Substitutions in a nanobody designed against thioredoxin

Target, a thioredoxin from Pseudomonadota: MATVAVTDDTFDAEVKNSDIPVVVDFWAEWCGPCKQIGPALEEISAEMGDKVKIAKVDVDSNPNTATQLGIRGIPALFIFKNGEVISNRAGAAPKAALQSWIEDSI

Starting nanobody: EVQLVESGGGLVQPGGSLRLSCAASGFTFSDYAMSWVRQAPGKGLEWIGRIGYDGTTKYNPSLKSLVTISRDNSKNTLYLQMNSLRAEDTATYYCARGSRPRNPFGGLMDIWGQGTTVTVSS

Predicted structure:
């Protein structure tokens, strides 16, 4: 499975109402560390398949969701399960750390 | 010191109107996008809208018909005009500065005011 772009309009359907856990990556084009972890998240999405959905939310175009979650810095990653946030982490990390965090949380 | 101070809150009757102000200091106000956010008692943060450094506005679609955001760069002041207020609009209203100067979207909200409380009650 590849990462998917999610907007303020699609967030409920793609994230809150998802049948599988969703990792949400809040990012922006101006955020260098966000772009550094993008390839890692694509690899994790491909390797974990249907066990998790990885959603990417551009905070520049989609301010409402970032505001609701109180995000003050990016990259910010949230894990949703059954419509609820079950874990979150701030900042960039190596692929192995991100994948272990996801696997341990879901 | 970078500072945002909201004012103009208070008690208003249903159907009324209110204009909130946000006085900015300690930075070049005209370079920054500015947002309004509110939080009703016991509820999460709700983004109201943003005005870019160029005056371009974007609103939360659920609030678009109720609010107007403007700025006066000569006074370093951001405004929120609210009309047709209902009890559900009771909240603390915050202004916030975008983190990225001269960016159309403004970045994330890095500096927040203390908030001003609006109570809509008969």
């Amino acid at each position: 499975m590849a990462t998917v772009a999610v907007t303020d309009d699609t967030f409920d359907a793609e994230v809150k109402n998802s049948d599988i856990p969703v990792v949400v990556d809040f990012w922006a084009e101006w955020c260098g560390p966000c772009k550094q972890i993008g390839p890692a998240l694509e690899e994790i999405s491909a390797e974990m398949g249907d066990k998790v959905k990885i959603a990417k939310v551009d905070v520049d175009s989609n301010p409402n969701t970032a505001t609701q979650l109180g995000i003050r810095g990016i990259p910010a990653l949230f894990i949703f399960k059954n419509g609820e946030v079950i874990s979150n982490r701030a900042g960039a990390a190596p692929k192995a750390a991100l994948q272990s965090w996801i696997e341990d949380s879901i | 010191e970078v500072q945002l101070v909201e004012s103009g809150g208070g008690l208003v009757q249903p159907g009324g109107s209110l204009r909130l102000s946000c006085a900015a200091s300690g930075f070049t106000f005209s370079d920054y996008a500015m947002s309004w956010v509110r939080q009703a008692p016991g509820k999460g943060l709700e983004w109201i809208g943003r005005i870019g450094y160029d005056g371009t506005t974007k609103y939360n679609p659920s609030l678009k018909s109720l609010v107007t955001i403007s700025r006066d760069n000569s006074k370093n002041t951001l405004y929120l005009q609210m009309n047709s207020l209902r009890a559900e609009d009771t909240a603390t209203y915050y202004c916030a500065r975008g983190s990225r100067p001269r960016n159309p979207f403004g970045g994330l909200m890095d500096i927040w005011g203390q908030g001003t409380t609006v109570t809509v009650s008969s």

The site comprised target loop residues W30, V59 to S61 and G70 to I74, with helical residues P63, N64, T67 and Q68. All structures and binding effects described here were computed, and none was measured. Numbering is sequential along each chain, not by an antibody scheme.

Initially, the binder's framework residues V37, L45 and W47 gathered around target T67, with W47 also covering P63 and N64, while framework W112 lay against target R72. K58 in CDR2 hydrogen-bonded to the target's S61 backbone. From CDR3, R100 met target W30, F105 met D60, M109 met T67, and L108 nestled against V59 and I71 to I74.

Design 1 changed M to L at position 109 in CDR3, and the modelled interface improved. Methionine had rested against target T67, whereas leucine only grazed T67 and R72, and binder L45 lost its T67 contact. These lighter contacts did not explain the gain, though the less flexible leucine may have steadied the loop. This design became the incumbent.

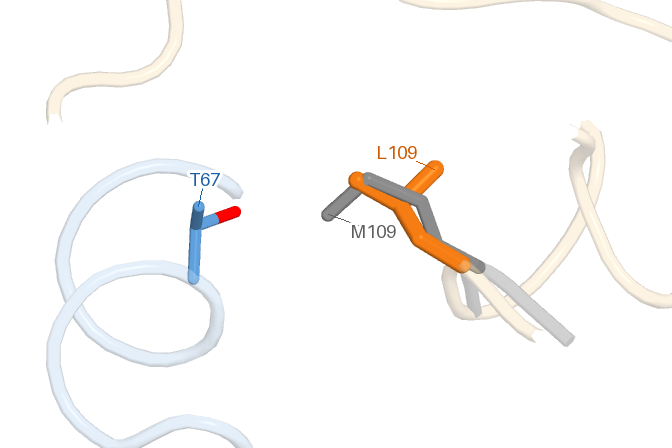
M to L at position 109 beside target T67, with the old side chain gray, the new one orange and the target blue. In every panel, a dashed line is a polar contact in that particular model; the text goes by what most predictions agree on, which may be fewer bonds.

Design 2 changed R to P at position 100 and F to G at 105, both in CDR3. Computed binding went up, and both were kept. Proline preserved the contact with target W30. Glycine only brushed target D60, which gained hydrogen bonds from binder N103 and the G107 backbone. Removing the phenyl ring may have let polar groups reach this acidic residue, and proline may have stiffened the loop, but their effects were not separated.

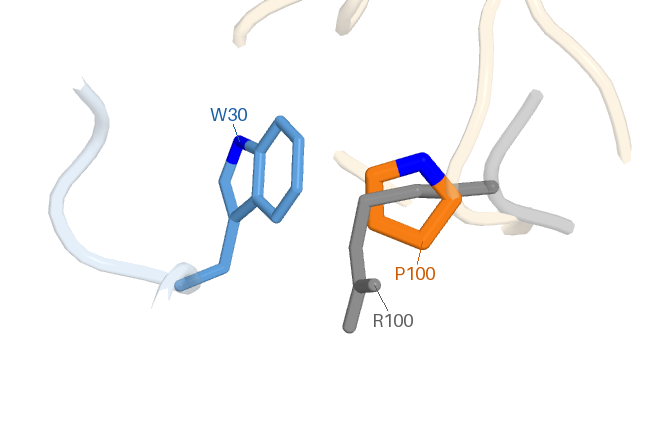
R to P at position 100 beside target W30.

Design 3 changed P to G at position 100 and G to F at both 105 and 107, all in CDR3. It greatly underperformed in silico and could not be placed reliably on the target. The rings may have crowded target D60, where G107 had bonded, while glycine loosened the loop near W30.

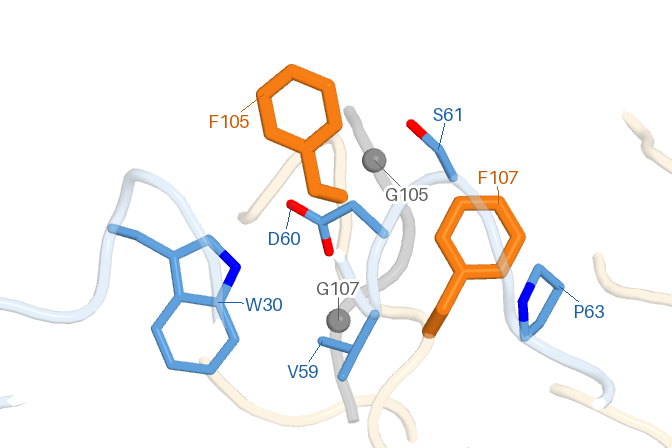
G to F at positions 105 and 107, overlaid on the incumbent's pose near target W30, D60 and P63.

With L to W at position 108 and L to E at 109, design 4 was expected to be a much weaker binder. No dependable binding mode emerged. Tryptophan may have been too large for leucine's place along target I71 to I74, and glutamate put a charge where a nonpolar side chain had been.

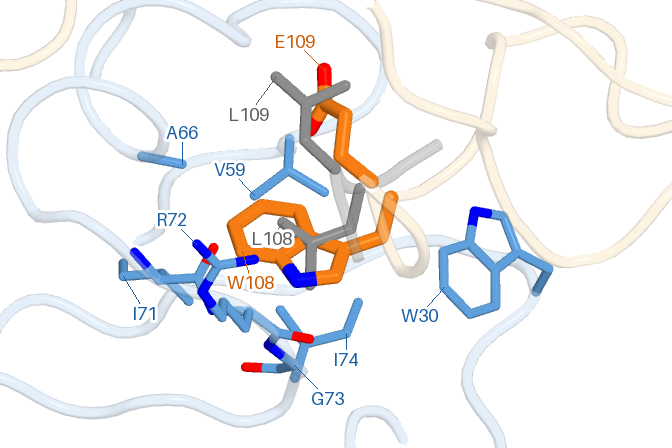
L to W at position 108 and L to E at 109, near target V59 and I71 to I74.

Design 5 combined three CDR3 substitutions: P to E at position 100, N to S at 103 and G to F at 105. The modelled interface deteriorated sharply. Glutamate still met target W30, and binder W47 gained a backbone hydrogen bond to target N64. However, phenylalanine again lay against target D60, and the bonds from 103 and 107 disappeared, suggesting that D60 was better served by polar partners.

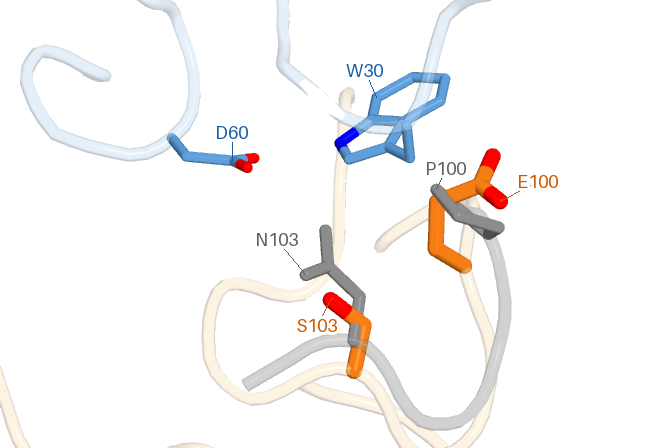
P to E at position 100 and N to S at 103, with target W30 and D60.

In design 6, R to G at position 102, G to A at 107 and L to F at 109 were together predicted to be very harmful. The complex was too uncertain to interpret. Binder R102 had made no lasting target contact, so added bulk near target D60 and T67, or a floppier CDR3, were plausible causes.

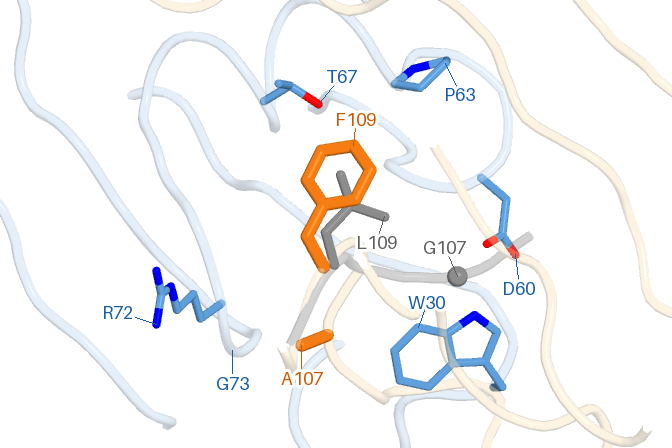
G to A at position 107 and L to F at 109, overlaid on the incumbent's pose near target D60, T67 and R72.

Design 7 changed N to D at position 103, L to F at 109 and D to E at 110. Computed binding fell steeply, with no trustworthy placement. Binder N103 had bonded to target D60, which an aspartate might repel, although the larger residues near target R72 could also have contributed.

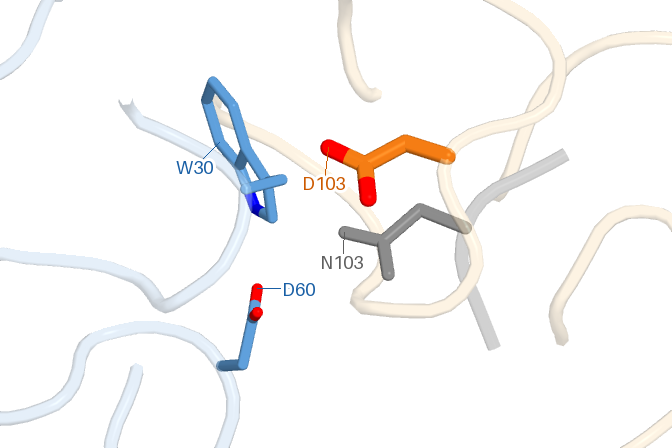
N to D at position 103, with target W30 and D60.

Design 8, with T to S at position 56 in CDR2, N to S at 103 and L to M at 109, underperformed in silico. Neither residue at 56 engaged the target steadily, and S103 kept the bond to target D60. Methionine again leaned on target T67, the arrangement disfavored in design 1.

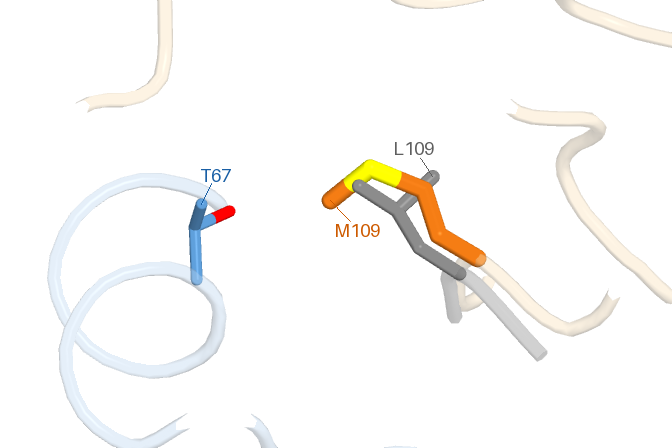
L to M at position 109 beside target T67.

Design 9 carried N to S at position 103, G to A at 107 and L to M at 109. It was expected to bind far more weakly, and its orientation was unresolved. Design 8 had shared two of these substitutions with a milder loss, hinting that even a methyl group at 107 disturbed the backbone's approach to target D60.

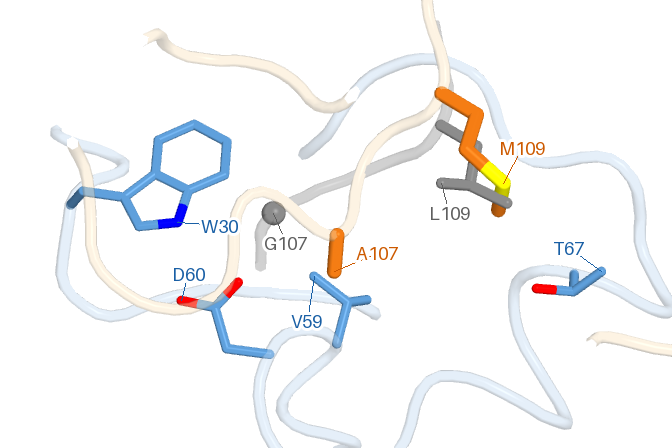
G to A at position 107 and L to M at 109, near target D60 and T67.

Design 10 changed S to G at position 99 and G to R at 107, both in CDR3, and computed binding went far down. No convincing complex formed in the model. Serine had only skimmed target W30, while the long arginine may not have fitted beside target D60 despite its complementary charge.

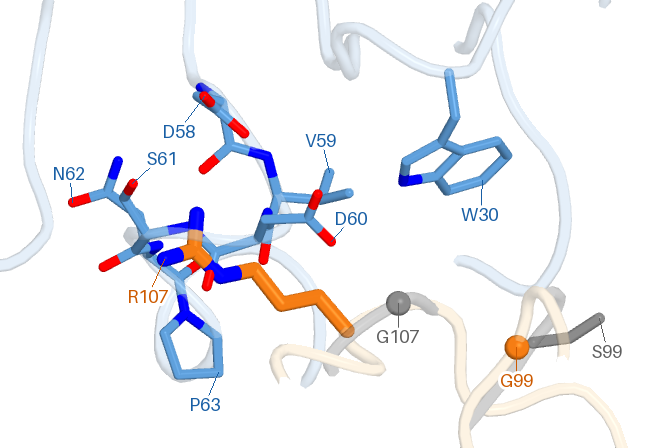
S to G at position 99 and G to R at 107, overlaid on the incumbent's pose near target W30 and D58 to P63.

After S to I at position 99, P to R at 100 and L to M at 109, the modelled interface of design 11 deteriorated markedly. Isoleucine lightly touched target W30 and R72, arginine maintained the W30 contact, and methionine pressed on target T67. These contacts did not account for so large a loss.

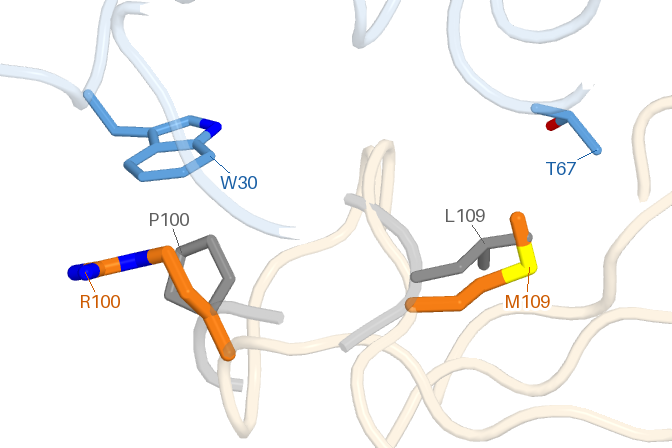
P to R at position 100 and L to M at 109, with target W30 and T67.

Design 12 changed S to E at position 30 in CDR1, with S to F at 99 and P to K at 104 in CDR3. It outperformed the incumbent in silico, and all three were carried forward. Phenylalanine turned a glancing contact with target W30 into close packing, while binder positions 30 and 104 remained without steady target contacts. Binder N103 lost its bond to target D60, and L108 its packing against target V59. Pairing the aromatic rings plausibly outweighed these losses, but F99 was not tested alone.

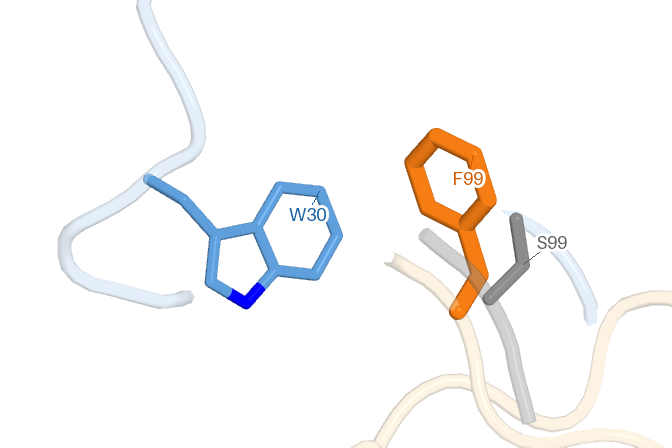
S to F at position 99 beside target W30.

Design 13 paired F to P at position 99 with L to F at 109, a combination predicted to be severely harmful. Its position on the target was uncertain. Proline removed the aromatic partner of target W30, and phenylalanine may have overfilled the space beside target T67, I71 and R72.

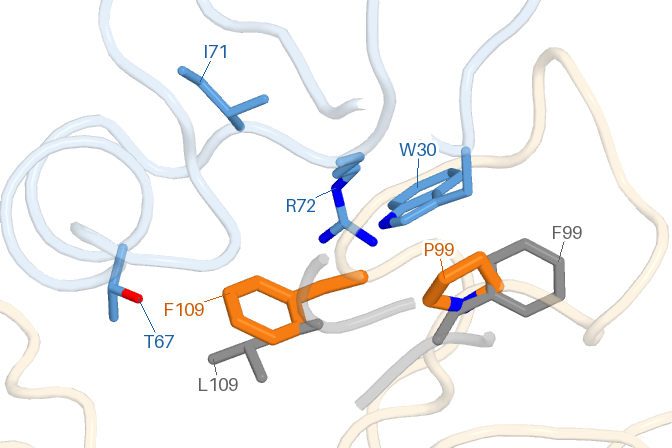
F to P at position 99 and L to F at 109, with target W30, T67, I71 and R72.

With F to L at position 99 and G to Y at 107, design 14 underperformed badly in silico. Leucine scarcely reached target W30. Tyrosine lay against target D60 and P63, but the backbone bond from 107 vanished, as did the bonds from CDR2 residues R50 and K58 to the target's D60 and S61 backbones. The ring may have wedged the surfaces apart.

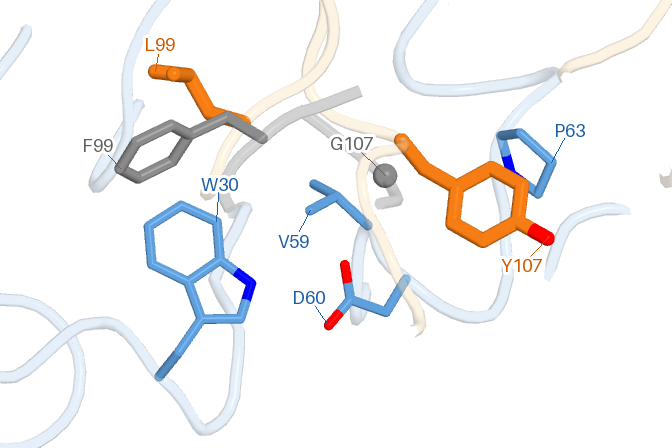
F to L at position 99 and G to Y at 107, near target W30, D60 and P63.

Design 15 changed N to G at position 103, G to L at 105 and L to F at 108. Computed binding dropped heavily, leaving no reliable geometry. Positions 103 and 105 had made only faint contacts, whereas L108 had fitted against target W30 and I71 to I74, making crowding there one possible cause.

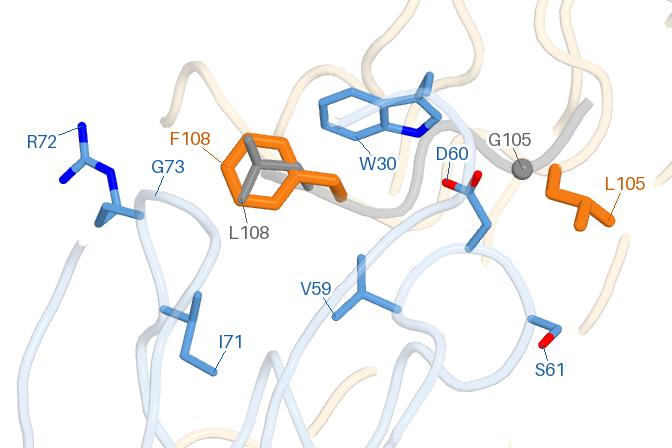
G to L at position 105 and L to F at 108, near target W30, D60 and I71 to G73.

Design 16 changed R to K at position 50 in CDR2, F to Y at 99 and G to Y at 107, and was expected to be a far weaker binder. Y99 stayed against target W30, but K50 lacked arginine's bond to the target's D60 backbone. As in design 14, Y107 traded a backbone bond for packing against D60 and P63, and binder K58 let go of target S61. Keeping an aromatic at 99 did not rescue this combination.

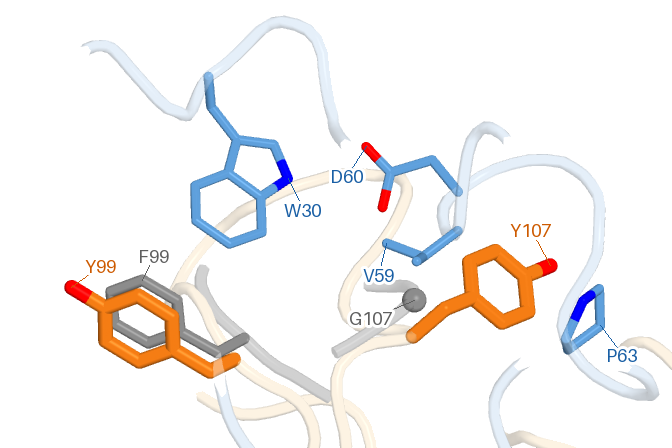
F to Y at position 99 and G to Y at 107, near target W30, D60 and P63.

Design 17 changed only L to Y at position 108, which was predicted to be highly harmful. The nanobody no longer adopted a credible pose. Together with the tryptophan and phenylalanine variants, this suggested that the space between target W30 and I71 to I74 suited a branched aliphatic side chain better than a broad ring.

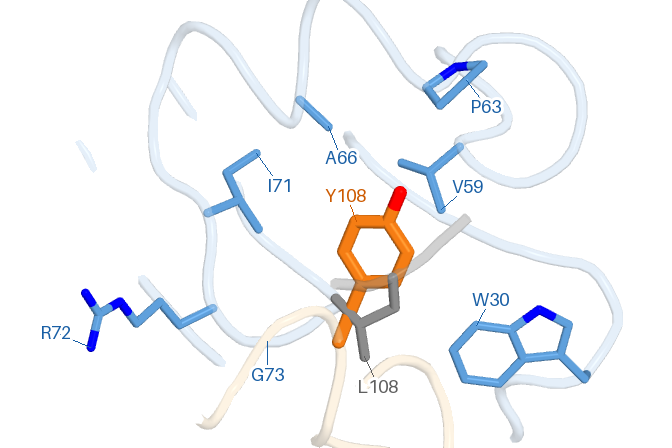
L to Y at position 108, near target W30, V59 and I71 to G73.

Design 12 was the best overall and far outperformed the start in silico. It carried the new residues E30, F99, P100, K104, G105 and L109, and its interface was predicted with confidence.

Final nanobody: EVQLVESGGGLVQPGGSLRLSCAASGFTFEDYAMSWVRQAPGKGLEWIGRIGYDGTTKYNPSLKSLVTISRDNSKNTLYLQMNSLRAEDTATYYCARGFPPRNKGGGLLDIWGQGTTVTVSS

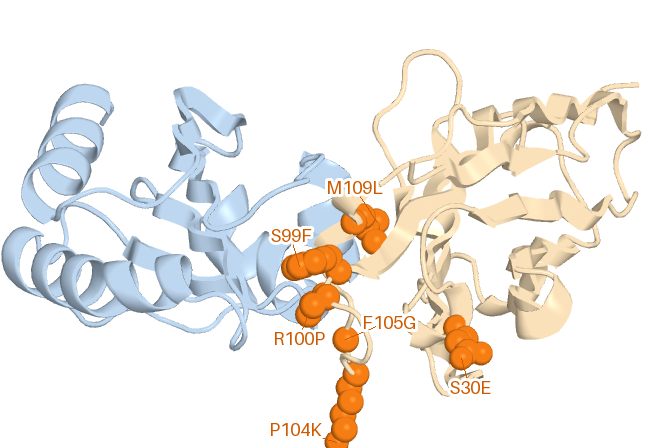
The final complex, with the target pale blue, the binder pale orange and the side chains that differ from the start as orange spheres.

Overall, the predictions favored nonpolar packing around target W30, supplied by binder F99, P100 and L108, with L108 also lying along target I71 to I74. At target D60 and S61 they favored hydrogen bonds, from the long basic side chains of R50 and K58 and the backbone of G107, with a small residue nearby at 105. Hydrophobic framework residues completed the interface: V37, W47 and a re-engaged L45 at target T67, and W112 at target R72. Leucine was preferred to methionine at 109. The predictions argued against replacing glycine at 107, aromatic rings at 108 and phenylalanine at 109, although of these only tyrosine at 108 was tested on its own.